Side-chain changes in a nanobody directed at L-rhamnose mutarotase

The target is L-rhamnose mutarotase from Microbacteriaceae: MNRFCYTFELLPGTIALYEQEHEQVWPGVVDAMRAAGIQDYSLFRRGHTVIAWGQSTRPLDEAFAELDADPANRRWSAYIRRLMHDPLDENGELLFAPEIWRMP

The starting nanobody, numbered sequentially along its chain, is: QVQLVESGGGLVQPGGSLRLSCAASGFTFDDYEDAWFRQAPGKEREGVSWLFASDGLTTYVDSVKDRFTISRHNANNTVYLQMNMLKPEDTAIYYCAAIENTDKRHPFGYPEYWGQGTQVTVSS

This is the structural model for those sequences.
């Protein structure tokens, strides 16, 4: 399993809408994540900071490349990122956080 | 110089209606996304409606959905918020905000321009 974590900030005043939209994520998004090999995906929020954590059965670069190409995920991402402050780096990639320690 | 001026607030009984206006000047209106925010006493400023000019999408928080309608009139650079079936919980200062649509990688930034606010009070 390839574990991953990335973070982003929500724009001021968007927390309620962000959480509301995740009560019913658009059709096909979860299927696209599963097809890419993503499992056990969770979003955590503290204040305006959102932390995404999950696992992949595939190498992360392959999993996220497939996910980024999926039409349902592209539509959802283009919409939901409107609620975020600078969610991607200069190369258009998610702000992945390296795992610095794991309990044995 | 960009300016946003809200008007149309006031005192209204529960179940009443108000229409807020936001007159914009000092920029090309098509380059900005529009939003209405509100701030109740002792609470953080909260977005309540958005108009995404690039595709015309409108969205609302659940607490105002089906009661509030955001619209935009390009000919006079004005954004409106029609508020129906008002509740005491809608009592707040309402702010118009404009968000510059500058870059595909950063489709939205923090609202760059704010109005001074207009008070809406819903009380019997």
């Amino acid at each position: 399993m390839n574990r991953f974590c990335y973070t982003f900030e929500l724009l001021p005043g968007t927390i309620a809408l962000y959480e509301q939209e995740h009560e019913q994520v658009w059709p096909g998004v979860v299927d696209a994540m599963r097809a890419a090999g993503i499992q056990d995906y969770s979003l955590f929020r503290r204040g305006h900071t959102v932390i995404a954590w999950g696992q992949s059965t595939r190498p992360l670069d392959e999993a996220f490349a497939e996910l980024d190409a999926d039409p349902a995920n592209r539509r959802w991402s283009a919409y939901i990122r409107r609620l975020m402050h600078d969610p991607l780096d200069e190369n258009g990639e998610l702000l992945f956080a390296p795992e610095i320690w794991r309990m044995p | 110089q960009v300016q946003l001026v809200e008007s149309g607030g006031g005192l209204v009984q529960p179940g009443g209606s108000l229409r807020l206006s936001c007159a914009a000047s000092g920029f090309t209106f098509d380059d900005y996304e529009d939003a209405w925010f509100r701030q109740a006493p002792g609470k953080e400023r909260e977005g309540v409606s958005w108009l995404f000019a690039s595709d015309g999408l409108t969205t609302y928080v659940d607490s105002v959905k089906d009661r509030f309608t955001i619209s935009r009139h390009n000919a006079n650079n004005t954004v409106y918020l029609q508020m129906n079936m008002l509740k005491p919980e809608d009592t707040a200062i309402y702010y118009c905000a404009a968000i510059e649509n500058t870059d595909k990688r950063h489709p939205f930034g923090y609202p760059e321009y704010w109005g001074q606010g207009t008070q809406v009070t819903v009380s019997s």

Every structure and binding outcome described here is computed, and none is measured.

Should S54G+G109R+Y110T be adopted, the target is predicted to be held about as tightly as by the starting nanobody, which remains the incumbent. In CDR2, position 54 loses its hydrogen bond to target R82. In CDR3, T110 only grazes target P12, against which tyrosine packed, and R109 stays as marginal as glycine. The lost contacts are either dispensable or offset.

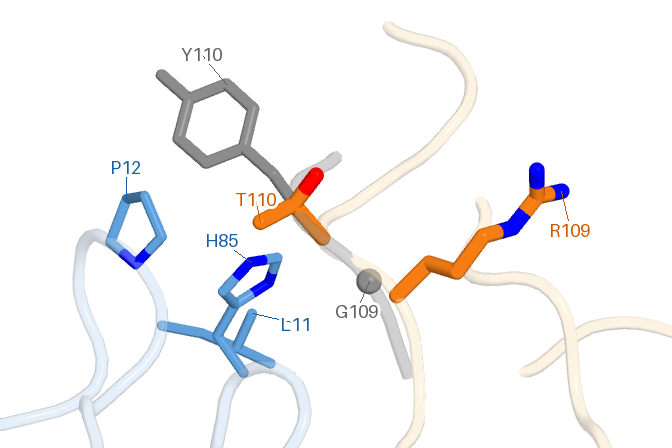
Y110T and G109R near target L11, P12 and H85, with old side chains gray, new ones orange and target residues blue. Only one of the repeated predictions is pictured each time, with dashes for its possible hydrogen bonds; the text counts only contacts that most of the models share.

The S54T+D55S+L57T changes seem to hurt predicted binding. In the incumbent, S54 and D55 hold target R82 by a hydrogen bond and a salt bridge, while L57 rests against target Y79. The design cannot be placed reliably, so blaming the lost charge or hydrophobic bulk is conjecture.

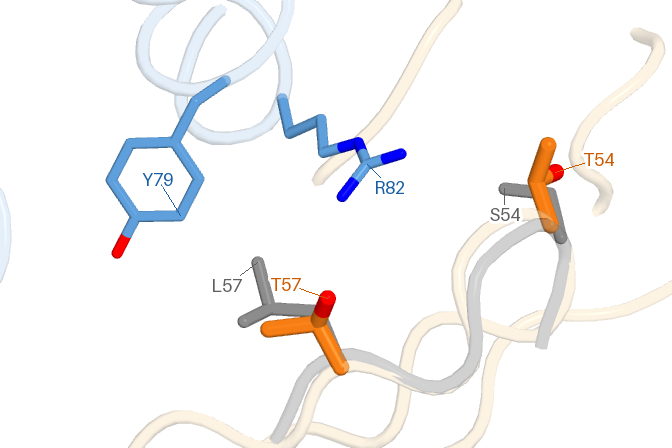
S54T and L57T, overlaid on the earlier pose, near target Y79 and R82.

Seemingly, the E112Y design's predicted affinity is higher than the incumbent's. The CDR3 glutamate has no stable contact, whereas tyrosine brushes target L11, P12 and T14, an uncharged patch that plausibly suits a ring better than a carboxylate. The change is kept, although binder T59 loses its hydrogen bond to target Y79 and binder F108 leaves target R82.

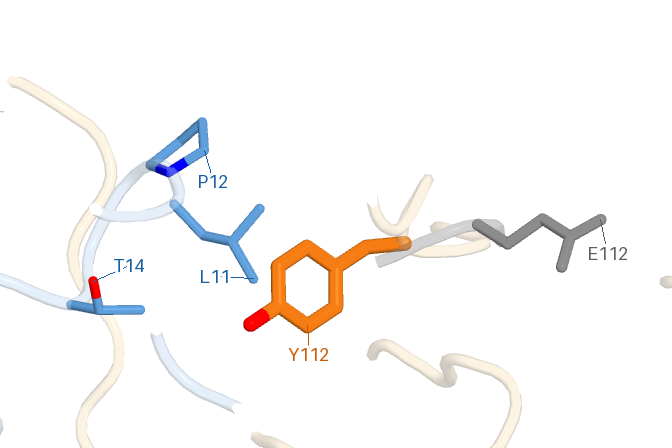
E112Y beside target L11, P12 and T14, with the old binder overlaid on the new pose.

With W50L+T59L+Y110Q, the target is expected to be held more weakly. The incumbent's W50 and T59 both lie against target L17, and its Y110 against target L11. Removing two aromatic rings may strip cover from these leucines, but the design's placement is too uncertain to tell.

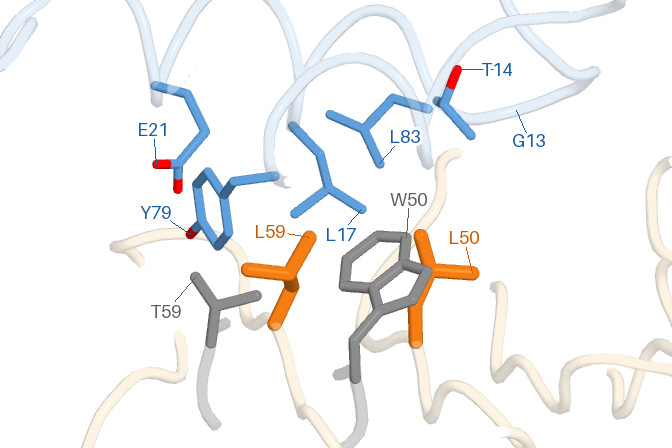
T59L and W50L near target L17, Y79 and L83.

The S54I change seems to help modelled binding and is carried forward. It trades the hydrogen bond to target R82 for packing against target Y79, whose ring is a natural partner for a branched hydrocarbon. CDR3 may contribute too, since Y110 now meets target R81 and R82, and binder Y112 bonds to the latter's backbone.

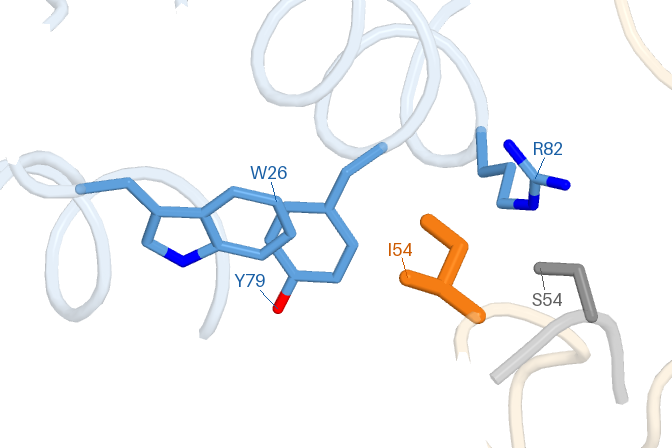
S54I near target W26, Y79 and R82, with the old binder overlaid.

Computed affinity appears higher for E33D+R105G+Y110F, which becomes the incumbent. In CDR1, D33 preserves the salt bridge to target R82. Glycine at 105 removes a positive charge near target R74, and F110 gives up the tyrosine's packing. The pose shifts, bringing binder F52 against target L83, and binder I54 and N101 against target R82. Relief of repulsion is a reasonable explanation, though no change is tested alone.

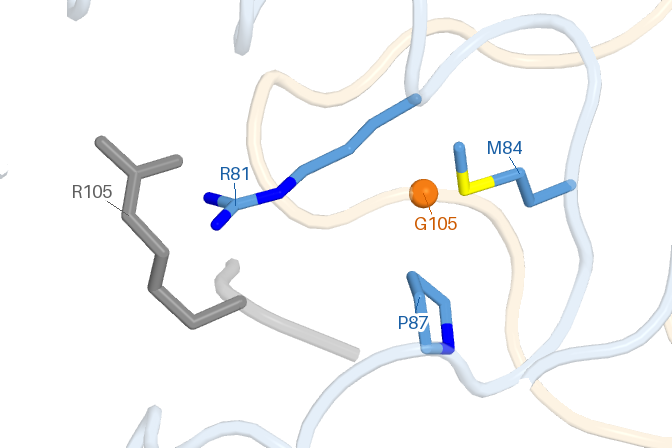
R105G near target R81, M84 and P87, with the old binder overlaid.

Should L57R be adopted, the predicted hold on the target weakens. Leucine packs against target W26 and Y79; arginine keeps only Y79 and adds a salt bridge to target E21, while several CDR3 contacts disappear. An ion pair apparently makes a poor substitute for a hydrophobic side chain touching both rings.

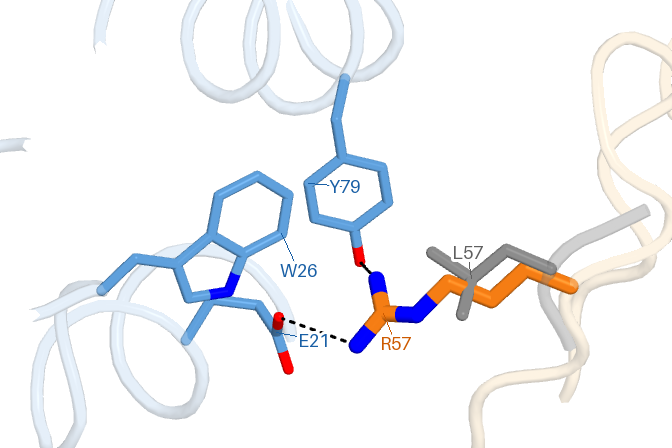
L57R among target E21, W26 and Y79.

The K104R change seems to do little to predicted binding and is not kept. Both long, positive side chains lie against target L88, consistent with their being interchangeable. Binder N101 and H106 each lose a packing contact without evident cost.

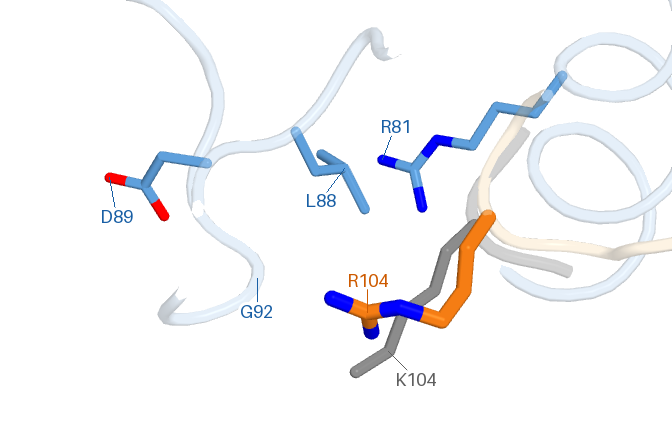
K104R near target R81, L88, D89 and G92.

Seemingly, the H106K design's modelled affinity is lower than the incumbent's. Histidine nestles against target L11, R82 and H85, bonds to the backbone of R82, and pairs its own backbone with target M84 and D86. Lysine makes no lasting contact, and binder K104 and F108 lose contacts too. The compact ring probably helps seat this stretch of CDR3.

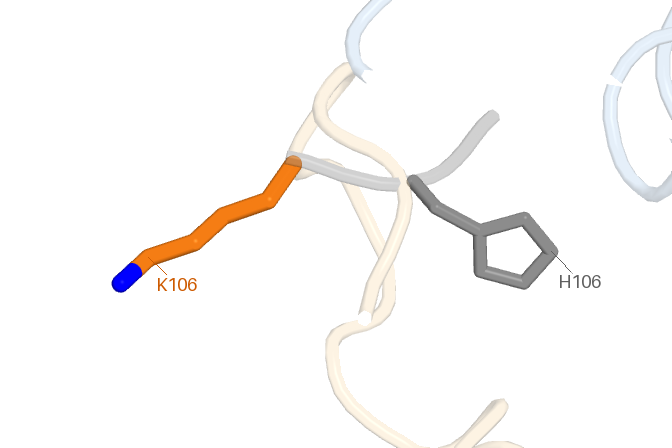
H106K, with the old binder overlaid and no target residue near enough to draw.

If Y112W is adopted, the target is expected to be held less tightly. Both rings pack against target L11, so the contacts do not explain the difference.

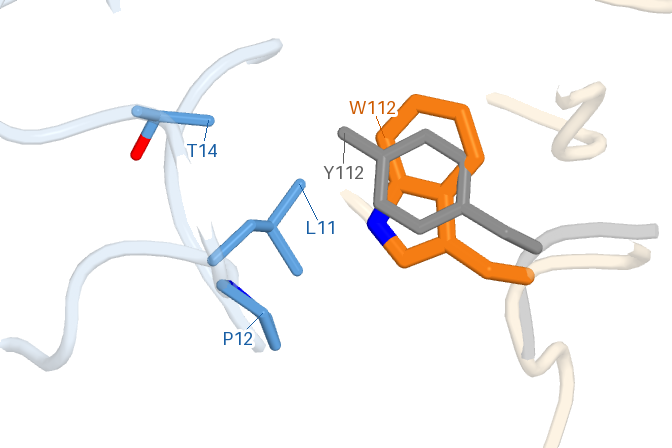
Y112W beside target L11, P12 and T14.

The H106Y+F108S+Y112R changes appear to impair computed binding. Y106 abandons the histidine's partners for target L88 and the backbone of E90. Binder S108 loses the phenylalanine's packing against target H85 and D86, and binder R112 leaves target L11. Any of these losses could outweigh the new contacts at binder N101 and F110.

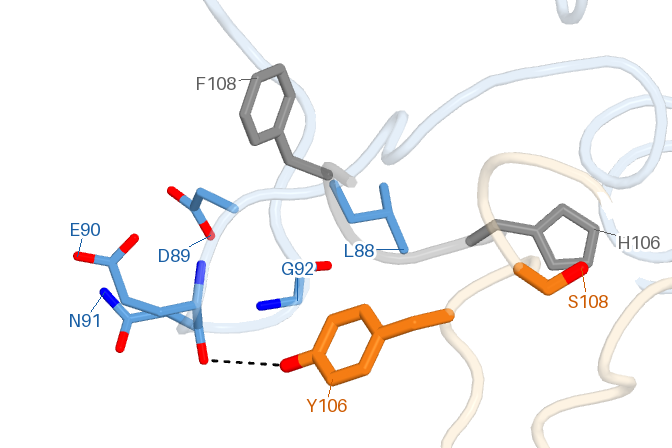
H106Y and F108S near target L88, D89 and E90, with the old binder overlaid.

Predicted affinity for F52S+T59P+P107H falls far below the incumbent's. Serine forfeits all the phenylalanine's packing against target Y79, R82 and L83. Binder P59 still meets target L17 and adds Y79, while position 107 remains peripheral. The missing ring is the obvious suspect, but proline may strain CDR2, and binder H106 also loses contacts.

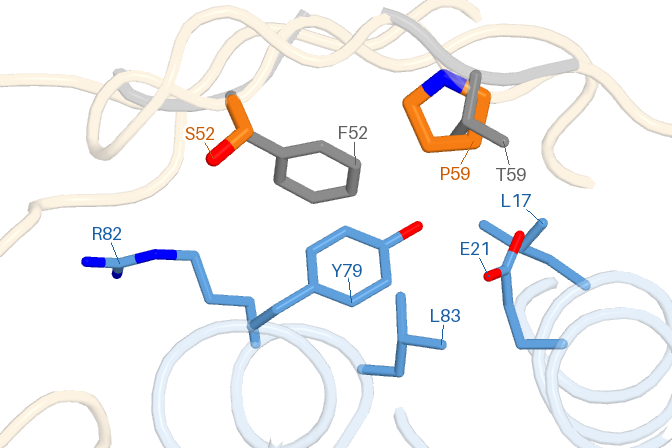
T59P and F52S near target L17, Y79, R82 and L83.

Should G105D be adopted, the modelled grip loosens. Glycine skims target R81, M84 and P87, whereas aspartate finds no steady partner. The pose shifts, and binder F52, K104 and H106 each lose packing. Glycine's small size or backbone freedom may let the loop settle.

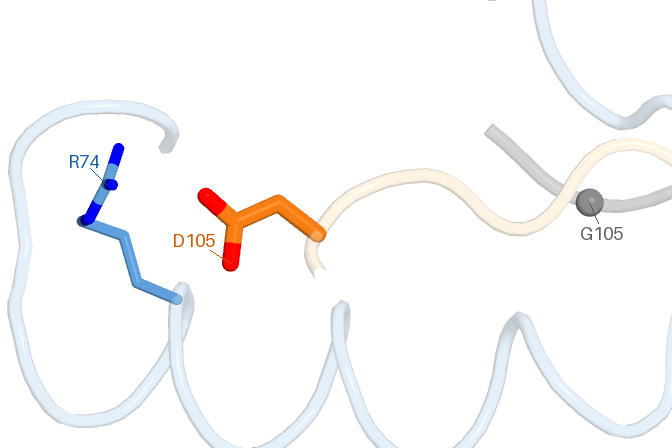
G105D and target R74, with the old binder overlaid.

The T102Q+P107H+F108M changes seem to improve predicted binding and are kept together. Position 102 exchanges a backbone hydrogen bond to target R82 for bonds to target H85 and the M84 backbone, which suits glutamine's longer reach and its ability to both donate and accept. The backbone bond to target D86 passes from position 108 to 107, leaving M108 without stable contact. Binder F110 gains packing against target P12 and H85, while binder H106 loses several contacts. No single change can claim the credit.

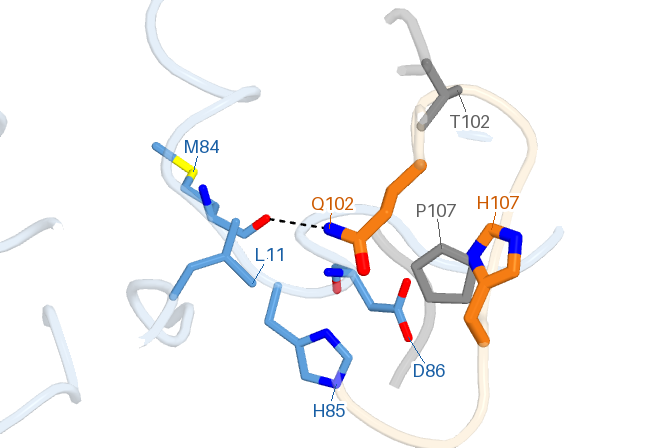
T102Q and P107H near target M84, H85 and D86, with the old binder overlaid.

Seemingly, W50S+I99L+H106K has far lower predicted affinity than the incumbent. It replaces the rings lying against target L17 and D86, along with an isoleucine that grazes target L11. No reliable pose emerges. H106K is unfavorable alone in an earlier background, but its share here is unknown.

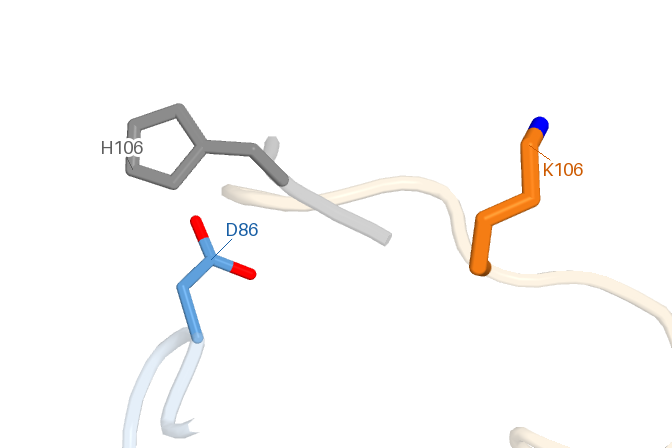
H106K, overlaid on the earlier pose, beside target D86.

With F52L, the target is predicted to be held far more weakly. Leucine retains target Y79 and R82 but misses L83. Binder W50 picks up that contact, yet binder Q102 loses its bond to target M84 and binder F110 leaves target P12. Hydrophobicity alone appears insufficient: as the serine design also suggests, this site favors phenylalanine's broad ring.

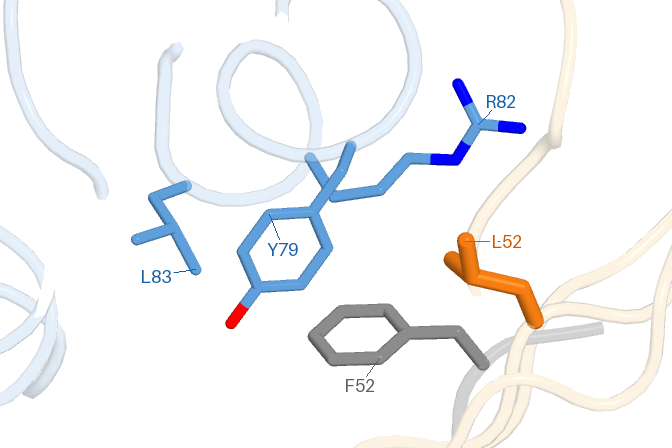
F52L among target Y79, R82 and L83.

The best design carries E33D+S54I+T102Q+R105G+P107H+F108M+Y110F+E112Y and is predicted to bind far better than the starting nanobody: QVQLVESGGGLVQPGGSLRLSCAASGFTFDDYDDAWFRQAPGKEREGVSWLFAIDGLTTYVDSVKDRFTISRHNANNTVYLQMNMLKPEDTAIYYCAAIENQDKGHHMGFPYYWGQGTQVTVSS

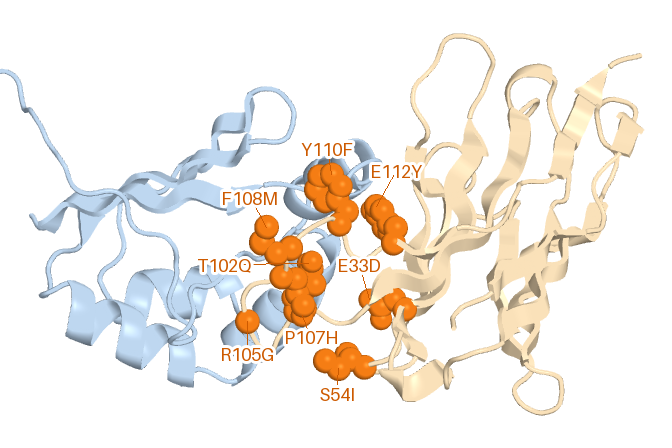
The final complex, with the target pale blue, the binder pale orange and changed side chains as orange spheres.

The predictions favor a binder that covers the target's hydrophobic helical residues with CDR2. The clearest preferences are phenylalanine at 52, against target Y79, R82 and L83, and leucine at 57, against target W26 and Y79. Binder W50 and T59 cover target L17, though neither is tested alone. Isoleucine is preferred to serine at 54, even though its packing does not persist in the final model. In the unvaried framework, F37 and G47 meet target G13, and Y60 and D62 bond to target Q20.

Around this core, the favored binder offers target R82 an acid at 33 and a hydrogen bond from N101. It engages the target's M84 to D86 loop through glutamine at 102 and histidines at 106 and 107, keeps glycine at 105, and covers target L11 and P12 with F110, P111 and Y112. Position 104 accepts lysine or arginine. The predictions disfavor smaller side chains at 52, arginine at 57, charge at 105 or 112, lysine at 106 and tryptophan at 112.